The target is a SUKH-3 domain containing protein from Micromonosporaceae, and the sequence used may be just one domain of it. Its binding site spans helices, strands and loops, mixing nonpolar side chains with charged and polar ones.

Target sequence: MRGDERDLPARAAQELKAAGWSPRRRTDVSEWESALAPEGFTMHPAARAFLTEFGGLAVPVSGPGRDYARIGVRLDPTLCLGQKTWFDSLDASTAGQLYPVGEEYDGHASLAIDAAGTVHMLFNDQIKRVGPGATGLARLLEGEDAPDEP

Starting minibinder, 94 residues: MRRFREEFLRELLPQDRRRVRDQRESLERYGPEQMKFVLDIFIGKVERWIAHYKEKLREGRFGEEVNEEIRELIEFLEEQLEKFRRRLEELKRR

Backbone model:
Amino acid sequence: MRGDERDLPARAAQELKAAGWSPRRRTDVSEWESALAPEGFTMHPAARAFLTEFGGLAVPVSGPGRDYARIGVRLDPTLCLGQKTWFDSLDASTAGQLYPVGEEYDGHASLAIDAAGTVHMLFNDQIKRVGPGATGLARLLEGEDAPDEP
Amino acid sequence: MRRFREEFLRELLPQDRRRVRDQRESLERYGPEQMKFVLDIFIGKVERWIAHYKEKLREGRFGEEVNEEIRELIEFLEEQLEKFRRRLEELKRR
């Protein structure tokens, strides 16, 4: 837990705290798990860890970011109900087992986490890698590109 | 990342039609109690999309062709919203 003082950029941490986050936040994920299981989503450990800490937050940031406009989020996996077929069509380009974690704030892109703990944004038959767990979330809130990966 | 610019918005139009169709088809996977919960979620999402697209029309930043596409999408979404609402009311009578 003390590692949570780690590396979140100050602006992103401030926005998360304003939305109700703290480094020791723990949220019950059981209702989300039950709601998504009938579609065939299985909550893997990385999704469980991410949603335990960040699930339920709505972070309405906007405006200029570091590289692009800041992207607000609603971290409620049930917002992705009805999308399993679409998730499956895009899953091949990830570490597999995409699990929904929410949406960008206006609901036009879905957010998911793969079994390796990497956050992705799904939009219009495209998938964009954002980054690992809390780091990926912070990148969205700051409007920051992920580093290139060879 | 240059999201939500005008060209991104036009790309969302076919995506949102597809997502509503997928929502409708997914309902077959749920029993009645779970379906009530899922329909509440779908209704909320579609309401938010309608509000977003109506706001884009009010901003007045698009040409007539794009505005007409947005209006057609709004009509489609409103029709689907009514179908979801009727289904939810029907389930609540059980």

The binder meets the site mainly through its first two helices. Each design edits the incumbent, the best design so far, and is compared with it. All structures and outcomes here are model predictions, so experiments could show something different.

The first design makes R2E in helix 1, where the binder's arginine rests against target Y68. Computed binding is essentially unchanged, and the incumbent stays. The glutamate only grazes target Y68 and A69. Since even reversing the charge has so little effect, this contact is probably peripheral.

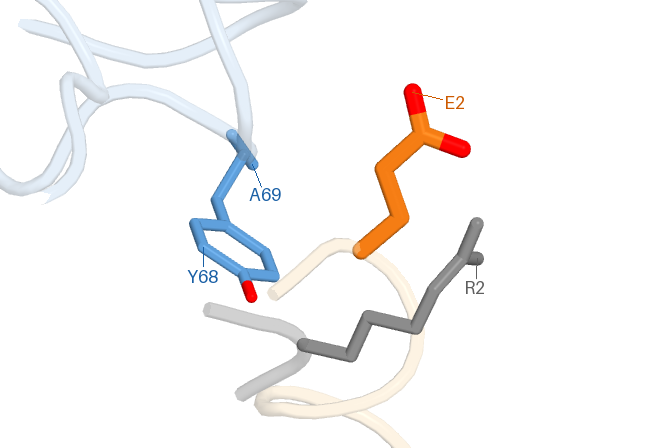
R2E beside target Y68 and A69, with the old side chain gray, the new one orange and target residues blue. The close-ups each come from a single predicted structure, whose polar contacts are dashed; the text counts only contacts that most of the models share.

Two helix 1 edits come together in F8M and R19M. Binder F8 lies against target F123, while R19 forms a salt bridge with target E103 and hydrogen bonds to Q83 and the backbone of G107 and H108. Computed binding goes up, and both edits enter the incumbent. M8 hardly reaches F123, M19 packs against target W86, and binder E11 gains a hydrogen bond to target N124. Burying polar groups costs them their bonds to water, so nonpolar packing may be a good trade for the arginine's network, but neither edit can be credited alone.

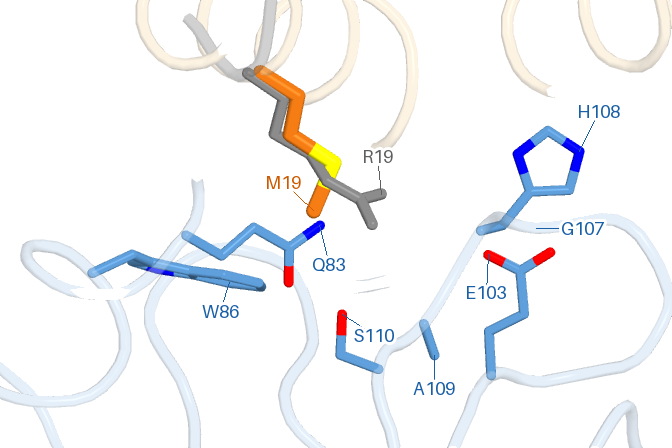
R19M with target Q83, W86, E103, G107, H108, A109 and S110.

Also in helix 1, R18H replaces an arginine that forms a salt bridge with target D125. By the model, this design is far less likely to bind, and it is discarded. It has no reliable bound pose. Histidine is shorter and mostly uncharged, so losing the salt bridge may contribute, but there are no trustworthy contacts to explain a drop this large.

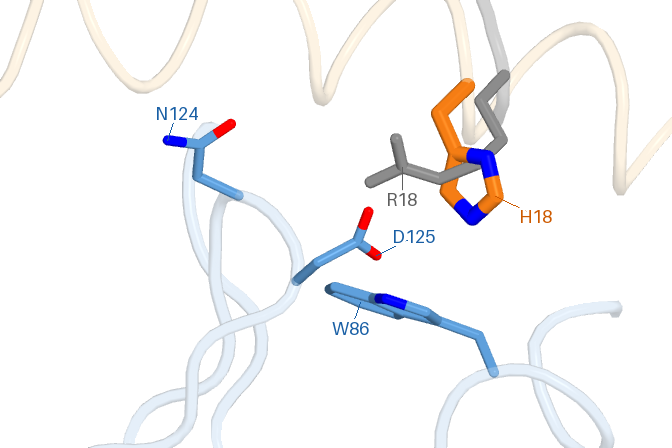
R18H with target W86, N124 and D125.

Y30H alters the loop between the two helices, where the tyrosine lies against target P38 and E39 and hydrogen bonds to E39. Computed binding holds about level, so the incumbent keeps Y30. Histidine preserves the P38 contact and the hydrogen bond, which suggests that either polar ring can do this job.

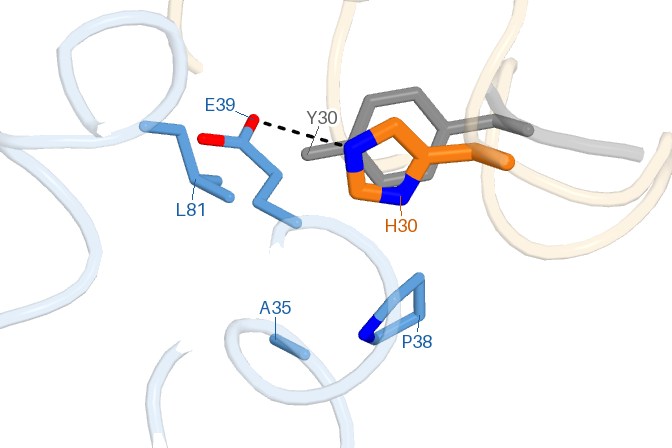
Y30H with target A35, P38, E39 and L81.

In helix 2, Q34N shortens a glutamine that only brushes target S34 and P38. Computed binding goes down, and the edit is dropped. N34 makes no lasting contact with the target. So faint a lost contact explains little, though asparagine's weaker tendency to form a helix could matter.

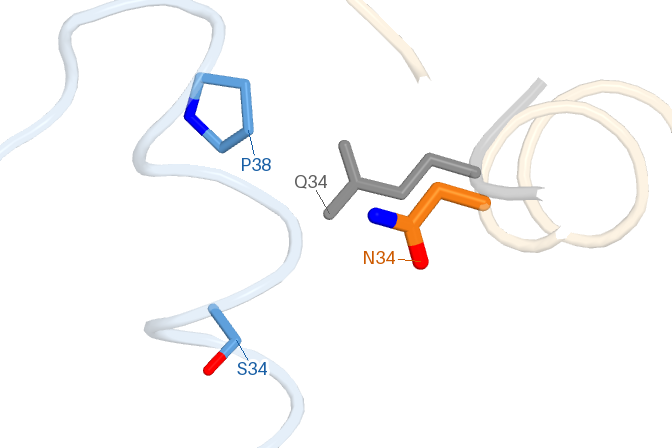
Q34N with target S34 and P38.

R29W puts a large aromatic ring in helix 1, replacing an arginine that leans on target E39. The model finds the design less likely to bind, and R29 stays. Tryptophan touches both E39 and target K84, but these charged neighbors may suit a flexible, positive side chain better than a greasy ring. Touching more residues need not help.

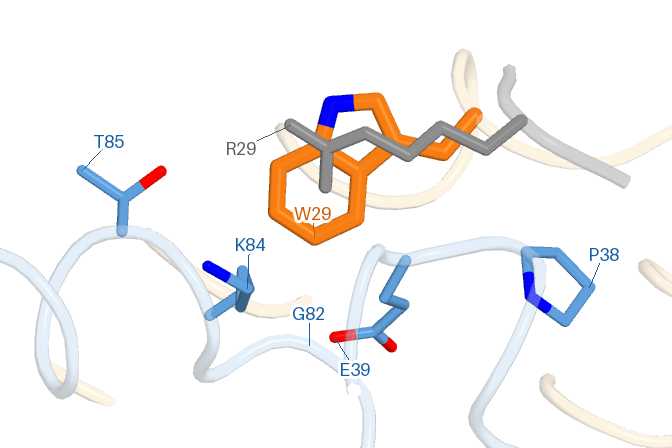
R29W with target P38, E39, G82, K84 and T85.

The next design combines M1K and Y30A. Binder M1, at the chain's start, has no steady target contact in the incumbent, whereas Y30 touches target P38 and hydrogen bonds to E39. Computed binding goes down sharply, and neither edit is kept. The model cannot place this binder with confidence. Y30A is the likelier cause, as alanine lacks the ring and hydrogen bond that histidine preserved, but the pairing leaves that unproven.

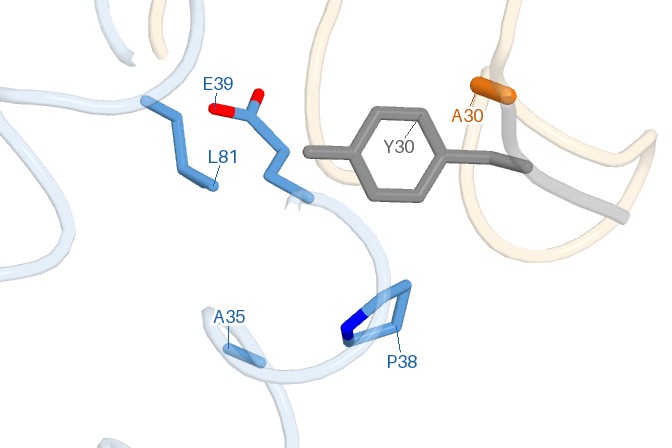
Y30A with target A35, P38, E39 and L81.

K45F changes a helix 2 lysine that hydrogen bonds to the backbone of target L79 and forms a salt bridge with E103. The result is less likely to bind, by the model, so the lysine remains. Phenylalanine packs against L79 but can make neither polar interaction, and the hydrogen bonds from binder E11 to target N124 and from binder W49 to target G107 also disappear. This spot seems to need a positive hydrogen bond donor.

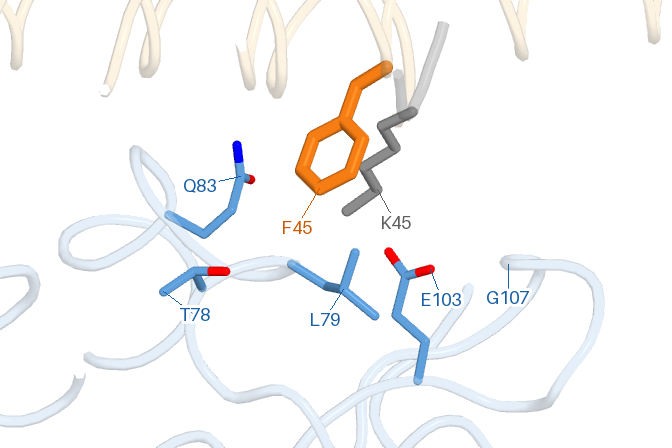
K45F with target T78, L79, Q83, E103 and G107.

One helical turn along, R48M replaces an arginine that pairs with target E103 while sitting near the like charge of target R74. Computed binding goes down, and the incumbent stands. Methionine makes only glancing contact with target E103, D106 and G107. The salt bridge is apparently worth more than relief from the repulsion, so judge a charge by all its neighbors.

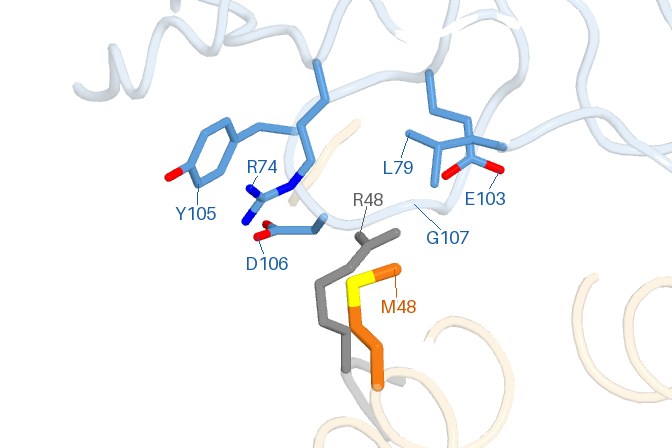
R48M with target R74, L79, E103, Y105, D106 and G107.

F42L, again in helix 2, swaps out a ring that rests on target L81. The model rates this design less likely to bind, and it is set aside. Leucine has no steady target contact, and binder M19 loses its packing against target W86. Although both side chains are hydrophobic, leucine probably lacks the reach needed here.

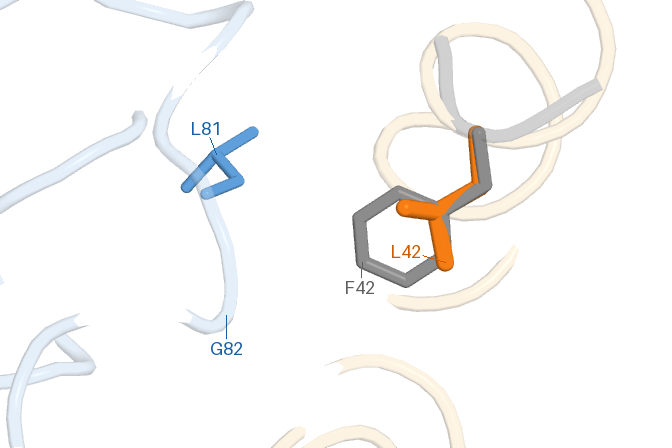
F42L with target L81 and G82.

Farther along helix 2, H52W enlarges a ring that lies against target D106 and H108 and hydrogen bonds to H108. Computed binding goes up by a large margin, making this the new incumbent. Tryptophan still packs against both residues and now hydrogen bonds to D106. Elsewhere, binder D16 gains a hydrogen bond to H108, Q15 packs on target F123, and R29 forms a salt bridge with target E39. The indole likely suits this loop because it combines a broad face with an NH donor.

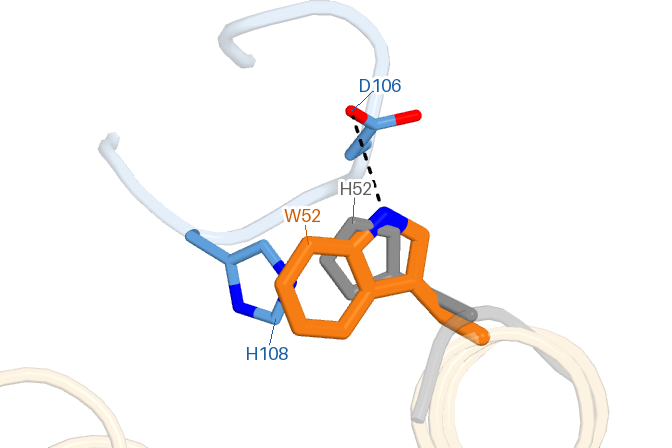
H52W with target D106 and H108.

I41V removes one carbon from a helix 2 side chain that touches target T78. Computed binding barely moves, and I41 is retained. Valine contacts target L79 and L81 instead, suggesting that either branched hydrophobic residue fits this patch.

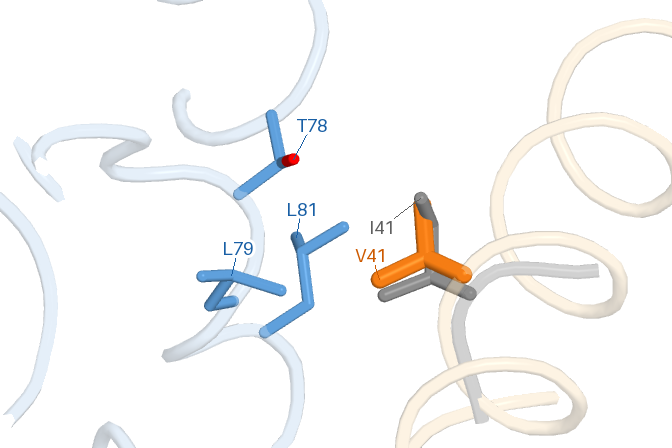
I41V with target T78, L79 and L81.

Back in helix 1, L12V trims a leucine that sits against target H108 and F123. By the model, the design is more likely to bind, and it becomes the incumbent. Valine keeps both contacts while its surroundings rearrange. Binder R18 and the M19 backbone gain hydrogen bonds to target Q83, as R18 gives up its D125 salt bridge, M19 leaves W86, and binder Q15 loses a bond to the H108 backbone. The smaller side chain may let the helix settle more favorably, and that salt bridge is evidently dispensable in this design.

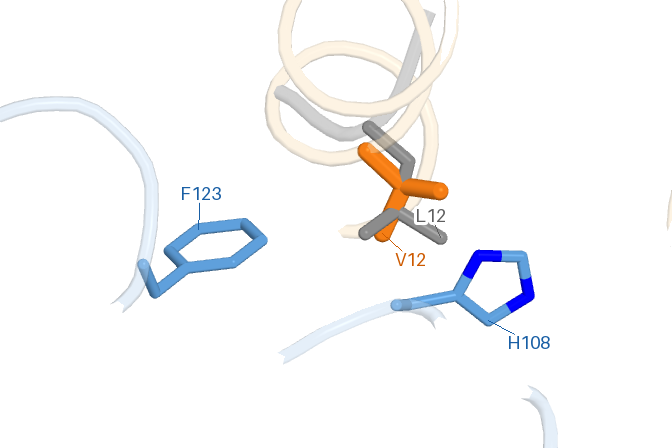
L12V with target H108 and F123.

Next door, E11A cuts back a glutamate that packs on target F123 and has a backbone hydrogen bond with N124. Computed binding goes down, so E11 stays. Alanine merely touches N124, and the bonds from binder R18 and M19 to Q83 are lost, although the D125 salt bridge returns. The glutamate's longer side chain may help hold helix 1 in position against F123.

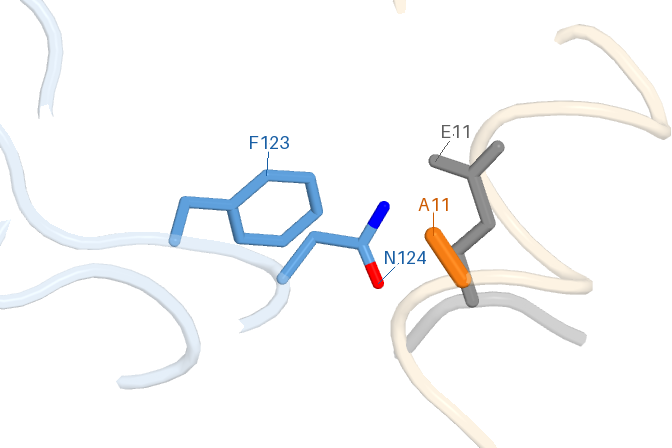
E11A with target F123 and N124.

R18N and V38M edit one helix each. Binder R18 now hydrogen bonds to target Q83 and lies against W86, while V38 scarcely reaches target L81. The design is about as likely to bind as the incumbent, by the model, and neither edit is adopted. N18 has no steady contact, whereas M38 packs against L81. A loss and a gain may cancel, or both may be minor. Given the earlier R18H result, the cost of replacing this arginine seems to depend on the substitute or its context.

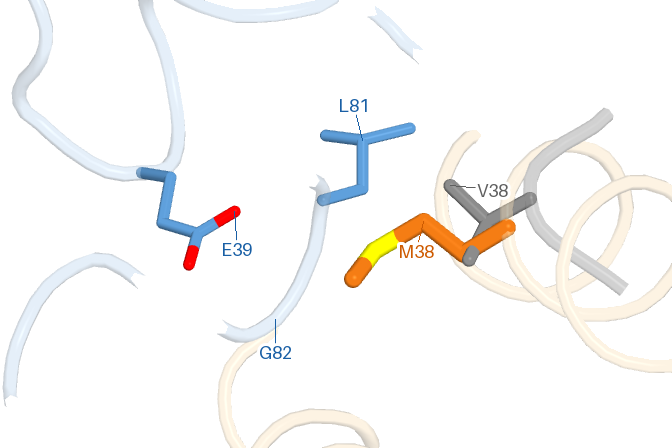
V38M with target E39, L81 and G82.

The best design overall carries F8M, R19M, H52W and L12V. By the model, it is far more likely to bind than the starting design, and its interface is predicted with confidence.

Final sequence: MRRFREEMLREVLPQDRRMVRDQRESLERYGPEQMKFVLDIFIGKVERWIAWYKEKLREGRFGEEVNEEIRELIEFLEEQLEKFRRRLEELKRR

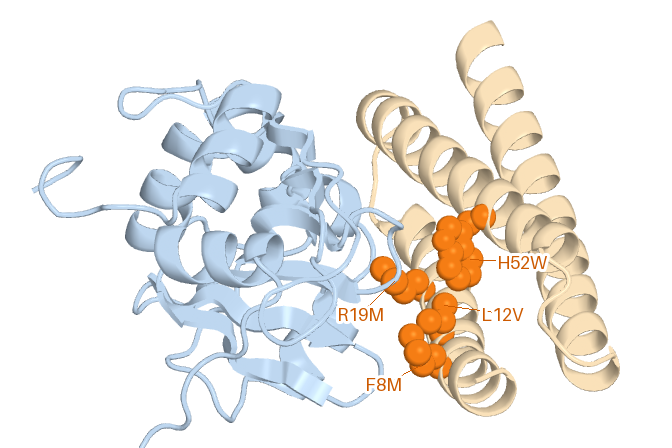
The whole final complex, with the target pale blue, the binder pale orange and side chains that differ from the start as orange spheres.

Against this target, the predictions favor a large aromatic donor, tryptophan, at binder position 52 to cover target D106 and H108, alongside binder W49 and Y53. They favor positive side chains at binder 45 and 48 near target E103, with K45 also bonding to the L79 backbone. The target's patch around T78 and L81 takes hydrophobic packing from binder F37, a full phenylalanine ring at 42, and isoleucine or valine at 41.

In helix 1, the predictions prefer compact valine at binder 12 and glutamate over alanine at 11, both against target F123, with methionines at 8 and 19 supported only as a pair. Near target E39, they favor arginine at binder 29 and a hydrogen bonding ring, tyrosine or histidine, at 30. They argue against nonpolar replacements at 45 and 48, tryptophan at 29, histidine at 18, shorter side chains at 34 and 42, and probably alanine at 30.